The target is a DUF892 family protein from a Bacteroidales bacterium.

Target sequence: MTTITTLADLFNSEFKNLYALEKECTEIFEAVQSVIEDADIKLIAVELTKDASTQLELLQEALRSKEINPGNTTDSVAQEMIENLKEISSQKIPQEVKDEGILGSFNRLNYYRMACYENAYELAKKLEYDDLINLLYYDLEA

Starting binder sequence: SLSKRLVFMLGMIEGMEALYDKAKAEFKDAIDSGASDKEIDRLELGVDGRKANLDKMKARFEAIKEEEEAEEAAAS

Predicted starting complex, target first:
Amino acid sequence: MTTITTLADLFNSEFKNLYALEKECTEIFEAVQSVIEDADIKLIAVELTKDASTQLELLQEALRSKEINPGNTTDSVAQEMIENLKEISSQKIPQEVKDEGILGSFNRLNYYRMACYENAYELAKKLEYDDLINLLYYDLEA
Amino acid sequence: SLSKRLVFMLGMIEGMEALYDKAKAEFKDAIDSGASDKEIDRLELGVDGRKANLDKMKARFEAIKEEEEAEEAAAS
């Protein structure tokens, strides 16, 4: 809700959006696992859920260390992508088409997440937030 | 032929490689232009982080690929 007039304000807004993004992604990646029948696509969903959940925990700690309250922050672009994913998941359509549509949504959400992390990273560099440089990567649990 | 799982991972690796290449170019340009030691150190942190993430994803890819190849060999 803060008016954005400085780079620090912009970073705080972008950082809160990352938290909201990972929280919603964790929820939807887990929820769609039961809808998917293709074994490979289901495994992708499981791994995406684990990775998003791990990153969410890291973001929560980082927000606390910067004394940033995420509040009710939302990412409207991510919400539209997630609503589209929910819609195809609920359609009465051939399973192969549904599974491929879900996979396509995973691809789009992943590239969006990477872009959001890269933008937050670029701002952290300008603001000299060296303690966050290694956090603001799209990271997958090994 | 690679599984859909491995193909999905290759897309992610390509994106991570692009970010790593960008970070390396920024680091090189900063050195070439005589940027401050502090700025060069900051850019090096970014290069190292992207390298570490890329290496981790590539290792994960290879581990999964070996598992899938072993499963195919056992089934033949």
């Amino acid at each position: 809700m803060t008016t954005i007039t400085t780079l620090a304000d912009l970073f705080n807004s972008e950082f809160k959006n990352l938290y909201a993004l990972e929280k919603e992604c964790t929820e939807i990646f887990e929820a769609v696992q039961s809808v998917i029948e293709d074994a490979d696509i289901k495994l992708i969903a499981v791994e995406l859920t684990k990775d998003a959940s791990t990153q969410l925990e890291l973001l929560q700690e980082a927000l606390r260390s910067k004394e940033i309250n995420p509040g009710n922050t939302t990412d409207s672009v991510a919400q539209e992508m997630i609503e589209n994913l929910k819609e195809i998941s609920s359609q009465k359509i051939p399973q192969e088409v549904k599974d491929e549509g879900i996979l396509g949504s995973f691809n789009r959400l992943n590239y969006y997440r990477m872009a959001c992390y890269e933008n937050a990273y670029e701002l952290a560099k300008k603001l000299e937030y060296d303690d966050l440089i290694n956090l603001l990567y799209y990271d997958l649990e090994a | 032929s690679l599984s859909k799982r491995l193909v999905f991972m290759l897309g992610m690796i390509e994106g991570m490689e692009a970010l790593y290449d960008k970070a390396k170019a920024e680091f090189k340009d900063a050195i070439d232009s005589g940027a401050s030691d502090k700025e060069i150190d900051r850019l090096e942190l970014g290069v190292d982080g992207r390298k570490a993430n890329l290496d981790k994803m590539k290792a994960r890819f290879e581990a999964i690929k070996e598992e899938e190849e072993a499963e195919e060999a056992a089934a033949s």

Every structure and outcome here comes from computation, and none has been measured in an experiment.

We begin with N53→L/K56→F, in the binder's second helix. Computed binding goes down sharply. N53 rests against the target's Y137 and K56 forms a salt bridge with its D139, but with both changed the binder can no longer be placed reliably. Two hydrophobic side chains may suit this partly charged loop poorly, though we cannot say which matters more. We keep the starting design as the running best.

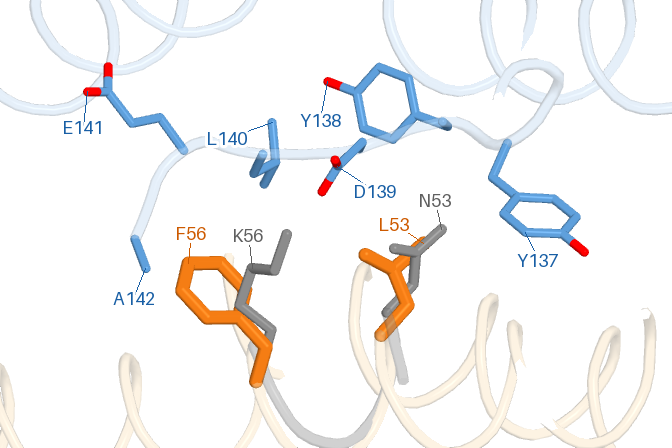
N53→L/K56→F laid onto the earlier design's pose near target Y137 and D139, with old side chains in gray, new ones in orange and target residues in blue. Throughout, dashed lines are the polar contacts of just the one model drawn; the description keeps to bonds found in a majority of the models.

Next is E26→Q/K38→Q, one change in each helix, and it is computed to be unfavorable. E26 pairs with the target's K125 while sitting near its like-charged E122. Glutamine hydrogen-bonds to both, removing the repulsion but also the salt bridge, which may be a poor trade. Binder position 38 also loses its faint contact with target E128, and G46 its backbone hydrogen bond to target Y137.

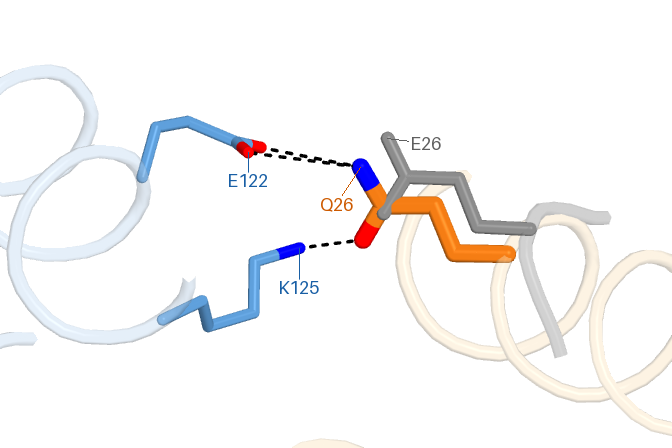
E26→Q beside target E122 and K125.

With K56→R alone, the binder is predicted to bind more tightly. The lysine's salt bridge to target D139 gives way to an arginine that only grazes L140 and E141 on the same loop, so the contacts do not explain the gain. The positive charge does stay beside an acidic stretch. This becomes the running best.

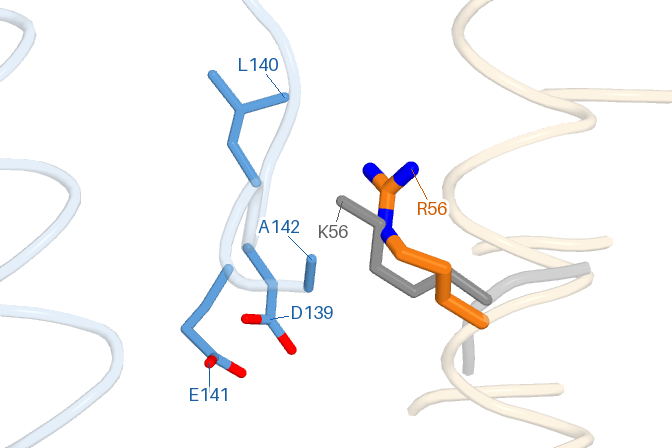
K56→R next to target D139, L140 and E141.

To that we add L43→D/N53→A, both in the second helix, and computed binding goes up. Leucine hardly reaches the target's K125, whereas aspartate makes a salt bridge with it. Alanine still lies against target Y137, giving up the asparagine's hydrogen bond to the Y138 backbone. Elsewhere, binder M12, M16 and L45 gain packing, while R50 and R60 lose salt bridges. The new charge pair and a snugger fit could each contribute, and we carry both changes forward.

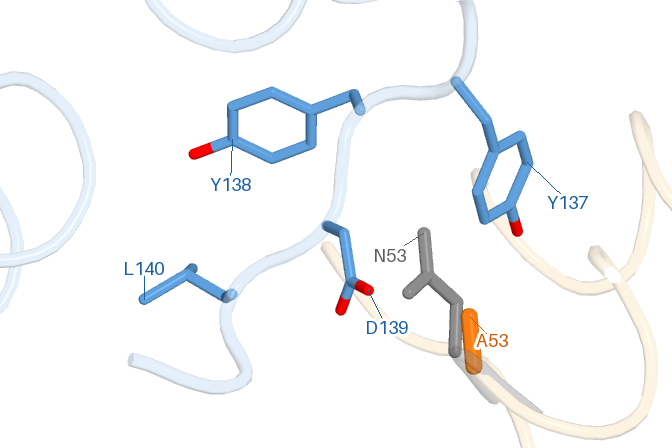
N53→A against the target loop from Y137 to L140.

L45→K/R50→K, in the same helix, is computed to be favorable. Position 45 stops packing on target I133, and its backbone hydrogen bond moves from the target's N134 to Y137. At position 50, lysine keeps the arginine's contact with target Y121 and Y137 but swaps hydrogen bonds to N134 and the L136 backbone for a salt bridge with E118. Packing also shifts nearby, with binder M16 and L19 now meeting target Y138. Neither change can be credited alone, and both join the running best.

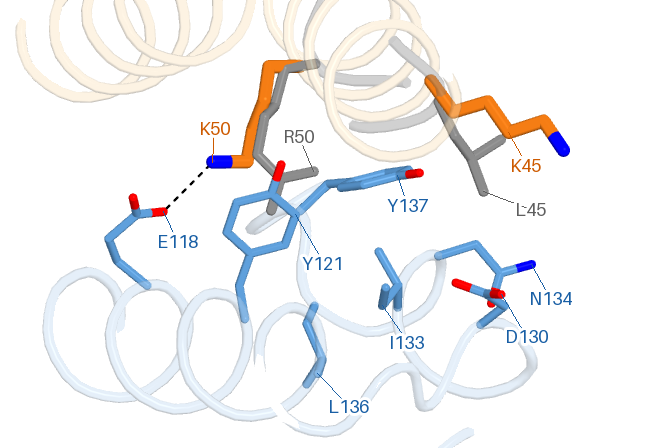
R50→K and L45→K with target E118, Y121, I133, N134 and Y137.

Now take E17→Q/M57→A. Computed binding stays about the same. Position 17, in the first helix, has no lasting contact with the target either way. Shortening M57 gives up most of its packing on target L140, while binder M16 picks up contact with that leucine, perhaps compensating. The running best stands.

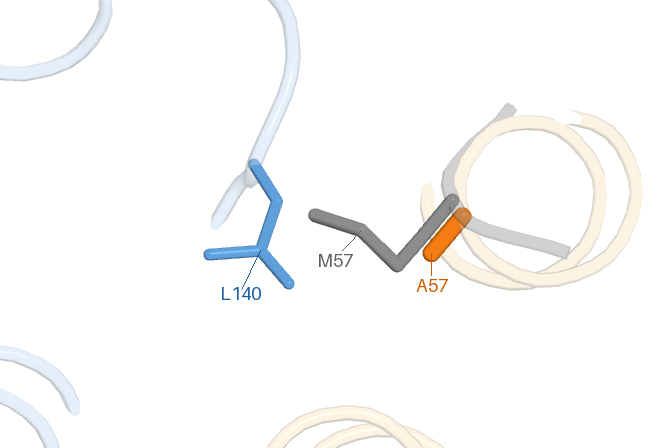
M57→A beside target L140.

The design with K22→E/R42→Q is predicted to bind far more weakly. K22, in the first helix, bridges to the target's E118 and E122, and a glutamate in its place faces E118 with the same charge. R42, in the second helix, lies along target K125, E128 and I133 and pairs with D130, whereas glutamine only skims that patch. Charge reversal against an acidic surface is a plausible cause, although the two changes are not separated. We discard both.

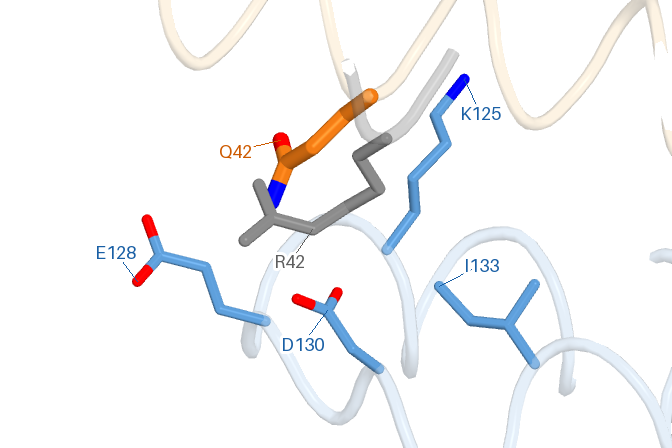
R42→Q near target K125, E128, D130 and I133.

M12→R/I40→V leaves computed binding essentially level. M12, in the first helix, makes only light contact with the target. Arginine there forms a salt bridge with target D51, but it also approaches the target's positive R113, and binder R60 loses its own bridge to D51. The gains and losses may cancel. Binder position 40 has no regular partner before or after, and neither change is kept.

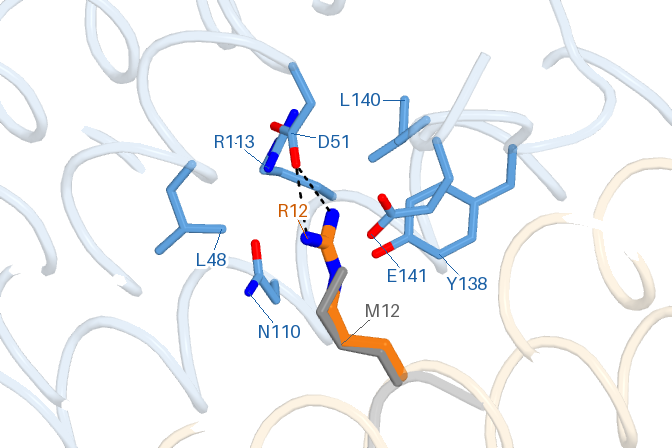
M12→R among target D51, N110, R113 and L140.

For K50→I/A53→M, computed binding drops steeply. Isoleucine retains contact with target Y137 but loses the lysine's packing on Y121 and its bridge to E118. Methionine reaches both Y137 and D139 on the target, where alanine meets D139 alone. Across in the first helix, L19 loses packing and K22 loses its bridge to target E122. A branched residue with too little reach at 50, or extra bulk at 53, could be unsettling the fit.

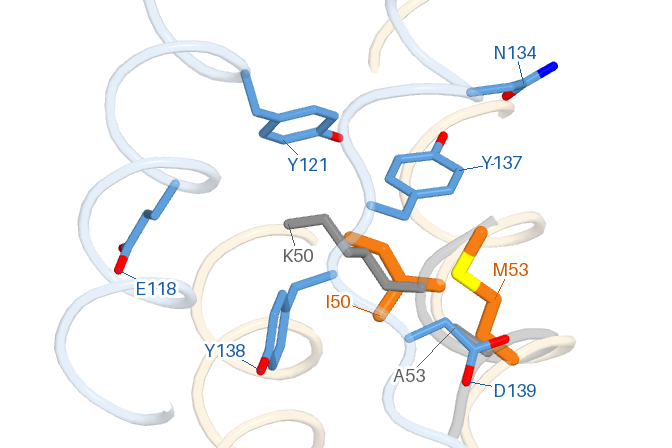
A53→M and K50→I with target E118, Y121, Y137 and D139.

Combining M12→R/M57→A makes no real difference to computed binding. R12 again pairs with target D51 close to the like-charged R113. A57 leaves target L140 altogether, and binder G11 loses its backbone hydrogen bond to target Y111. The packing of M57 therefore looks dispensable in this setting. We stay with the running best.

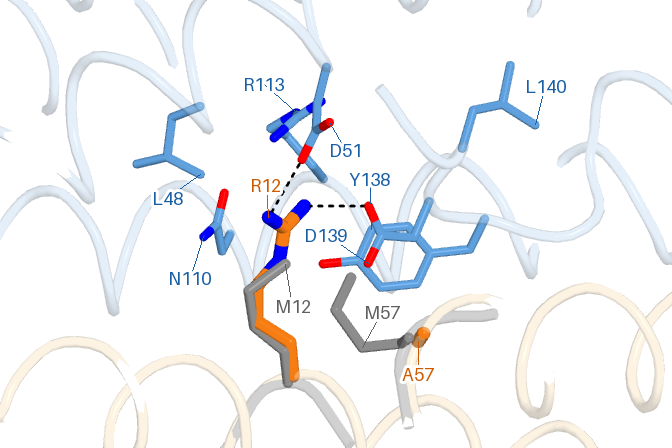
M12→R and M57→A near target D51, R113 and L140.

The single change K50→F is computed to be roughly neutral. Phenylalanine cannot make the salt bridge to target E118, but it does lie against both Y121 and Y137, as the lysine does. Isoleucine meets only one of those tyrosines, so spanning both may matter more than carrying a charge. With no gain, lysine stays.

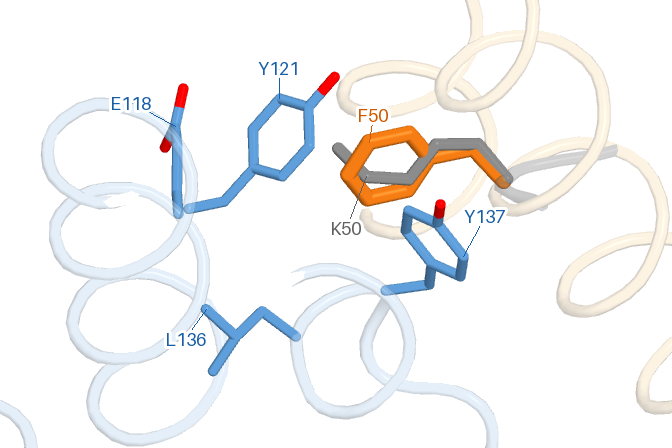
K50→F with target E118, Y121 and Y137.

With F8→L/E26→D, both in the first helix, computed binding goes down by a wide margin. F8 nestles among the target's I44, L48, L103, F106 and N107, and E26 reaches its K125. The variant has no dependable docked arrangement, so we cannot read new contacts. Leucine may underfill the largely hydrophobic pocket, or aspartate may be too short for the salt bridge.

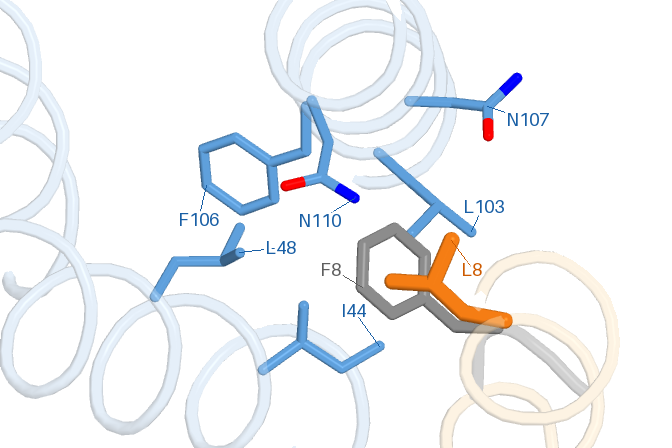
F8→L among target I44, L48, L103, F106 and N107.

K4→H/G46→Y is computed to be strongly unfavorable. K4, near the start of the first helix, bridges to target D38 and E100 and lies along D40 and I41. Histidine is shorter and mostly uncharged. G46, in the second helix, sits just off target Y121 and Y137, where a large ring might not fit. Either could be responsible, and the modelled binder finds no convincing position on the target.

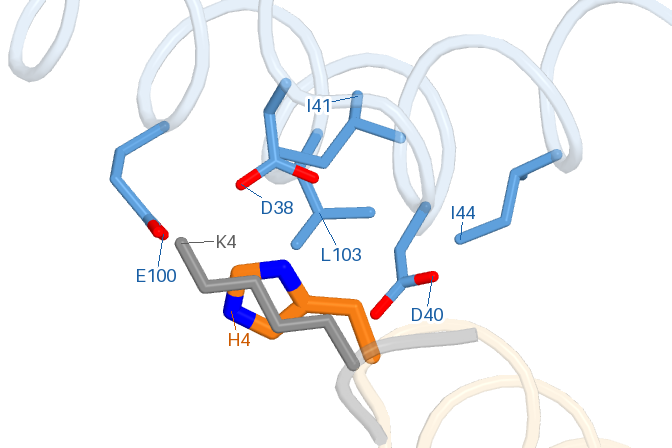
K4→H near target D38, D40, I41 and E100.

F8→M/E68→K is predicted to bind much more weakly, and how it would sit on the target is uncertain. E68, late in the second helix, is near the target's D40, so lysine would be expected to relieve a repulsion. That points suspicion at the loss of F8, since flexible methionine, like leucine, lacks the broad ring that occupies the pocket. This remains an inference, because each replacement comes with a second change. The running best holds.

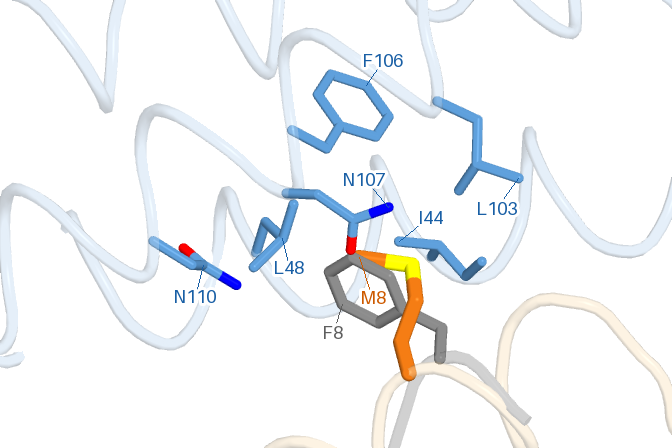
F8→M laid onto the earlier design's pose, with target I44, L48, L103 and F106.

Computed binding hardly moves with M12→R/I64→V. Arginine once more finds target D51 and comes near R113, while binder R60 loses its bridge to D51, and G11 and M57 lose contacts too. Position 64, in the second helix, stays clear of the target. Whatever its companion, R12 has added a salt bridge without a net benefit, and we leave it out.

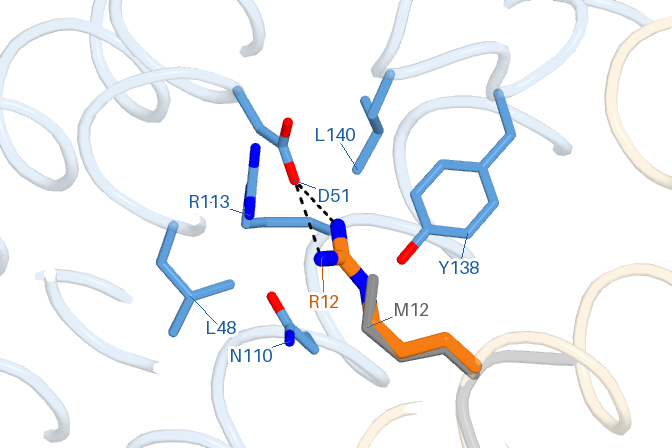
M12→R beside target L48, D51 and R113.

R42→T/K50→Y comes out about even in computed binding. Threonine keeps contact with target K125 but loses E128, I133 and the bridge to D130, while binder K38 steps in to meet E128 and D130. Tyrosine at 50 lies against both target Y121 and Y137, as phenylalanine does. R42 thus looks replaceable here, which suggests that K22→E was the more damaging half of K22→E/R42→Q. We keep neither change.

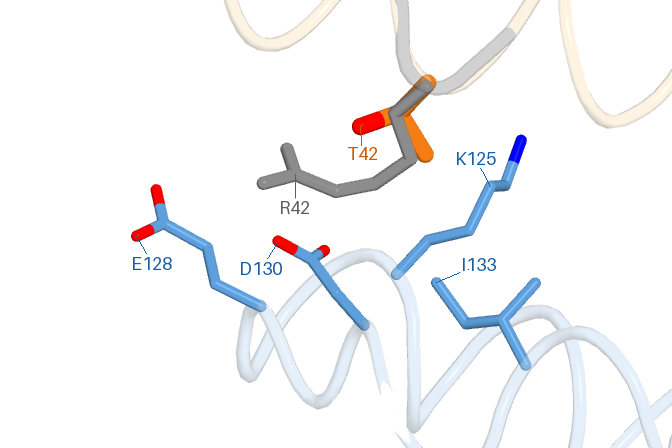
R42→T near target K125, E128, D130 and I133.

E66→A has no appreciable effect on computed binding. This position in the second helix makes no sustained contact with the target as either residue, so little is at stake. Binder R60 loses its packing on target A142 without evident cost, and the running best is unchanged.

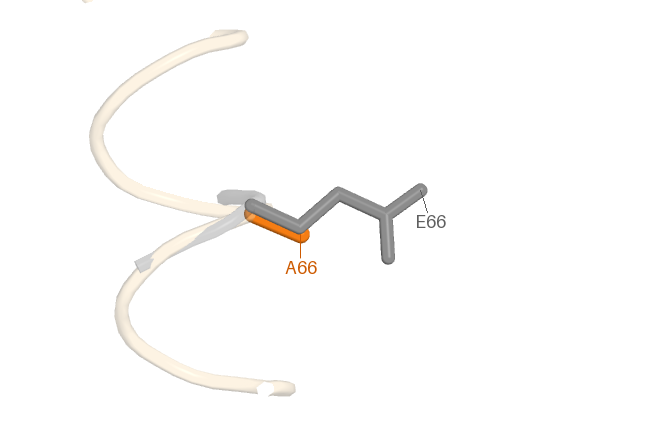
E66→A, with no target residue close enough to be drawn.

The best design overall is the one reached at L45→K/R50→K. It carries L43→D/L45→K/R50→K/N53→A/K56→R, all in the second helix, and is predicted to bind far more tightly than the start, with a confidently modelled interface.

Final binder sequence: SLSKRLVFMLGMIEGMEALYDKAKAEFKDAIDSGASDKEIDRDEKGVDGKKAALDRMKARFEAIKEEEEAEEAAAS

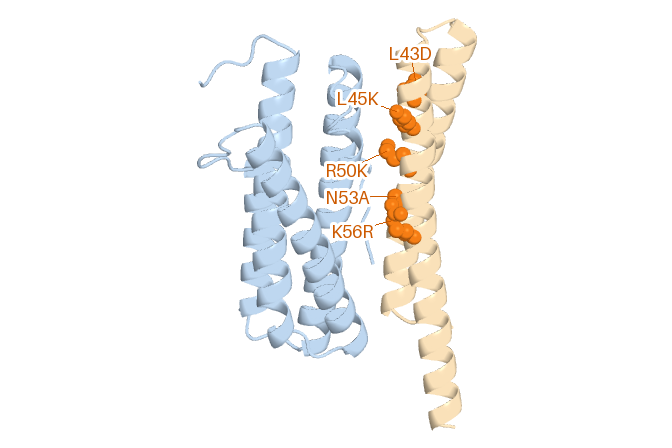
The whole final complex, with the target in pale blue, the binder in pale orange and the side chains that differ from the start as orange spheres.

So what does this target want from a binder? Along the first helix, the predictions favor an aromatic ring at 8, in the pocket around target I44, L48, L103 and F106, with hydrophobic M16 and L19 against target Y138. They favor long positive side chains at 4, for target D38 and E100, and at 22, for target E118 and E122. The target's K125 is met by acids, glutamate at binder position 26 and aspartate at 43.

Along the second helix, they favor a side chain at 50 that spans target Y121 and Y137, with lysine, phenylalanine and tyrosine doing about equally well. Lysine at 45 and a small alanine at 53 belong to favorable pairs. Arginine is preferred to lysine at 56, and in the final model it bridges to target D139. Positions 12 and 57 tolerate the changes tried, as does 42 with threonine, while changes away from the interface bring no gain.

The predictions argue against removing the ring at 8, weakening or reversing the charges at 4 and 22, neutralizing or shortening E26, placing isoleucine at 50, and adding bulk at 46 or 53. Each of those warnings comes from a paired change, so it is less certain for the individual residue than for the pair.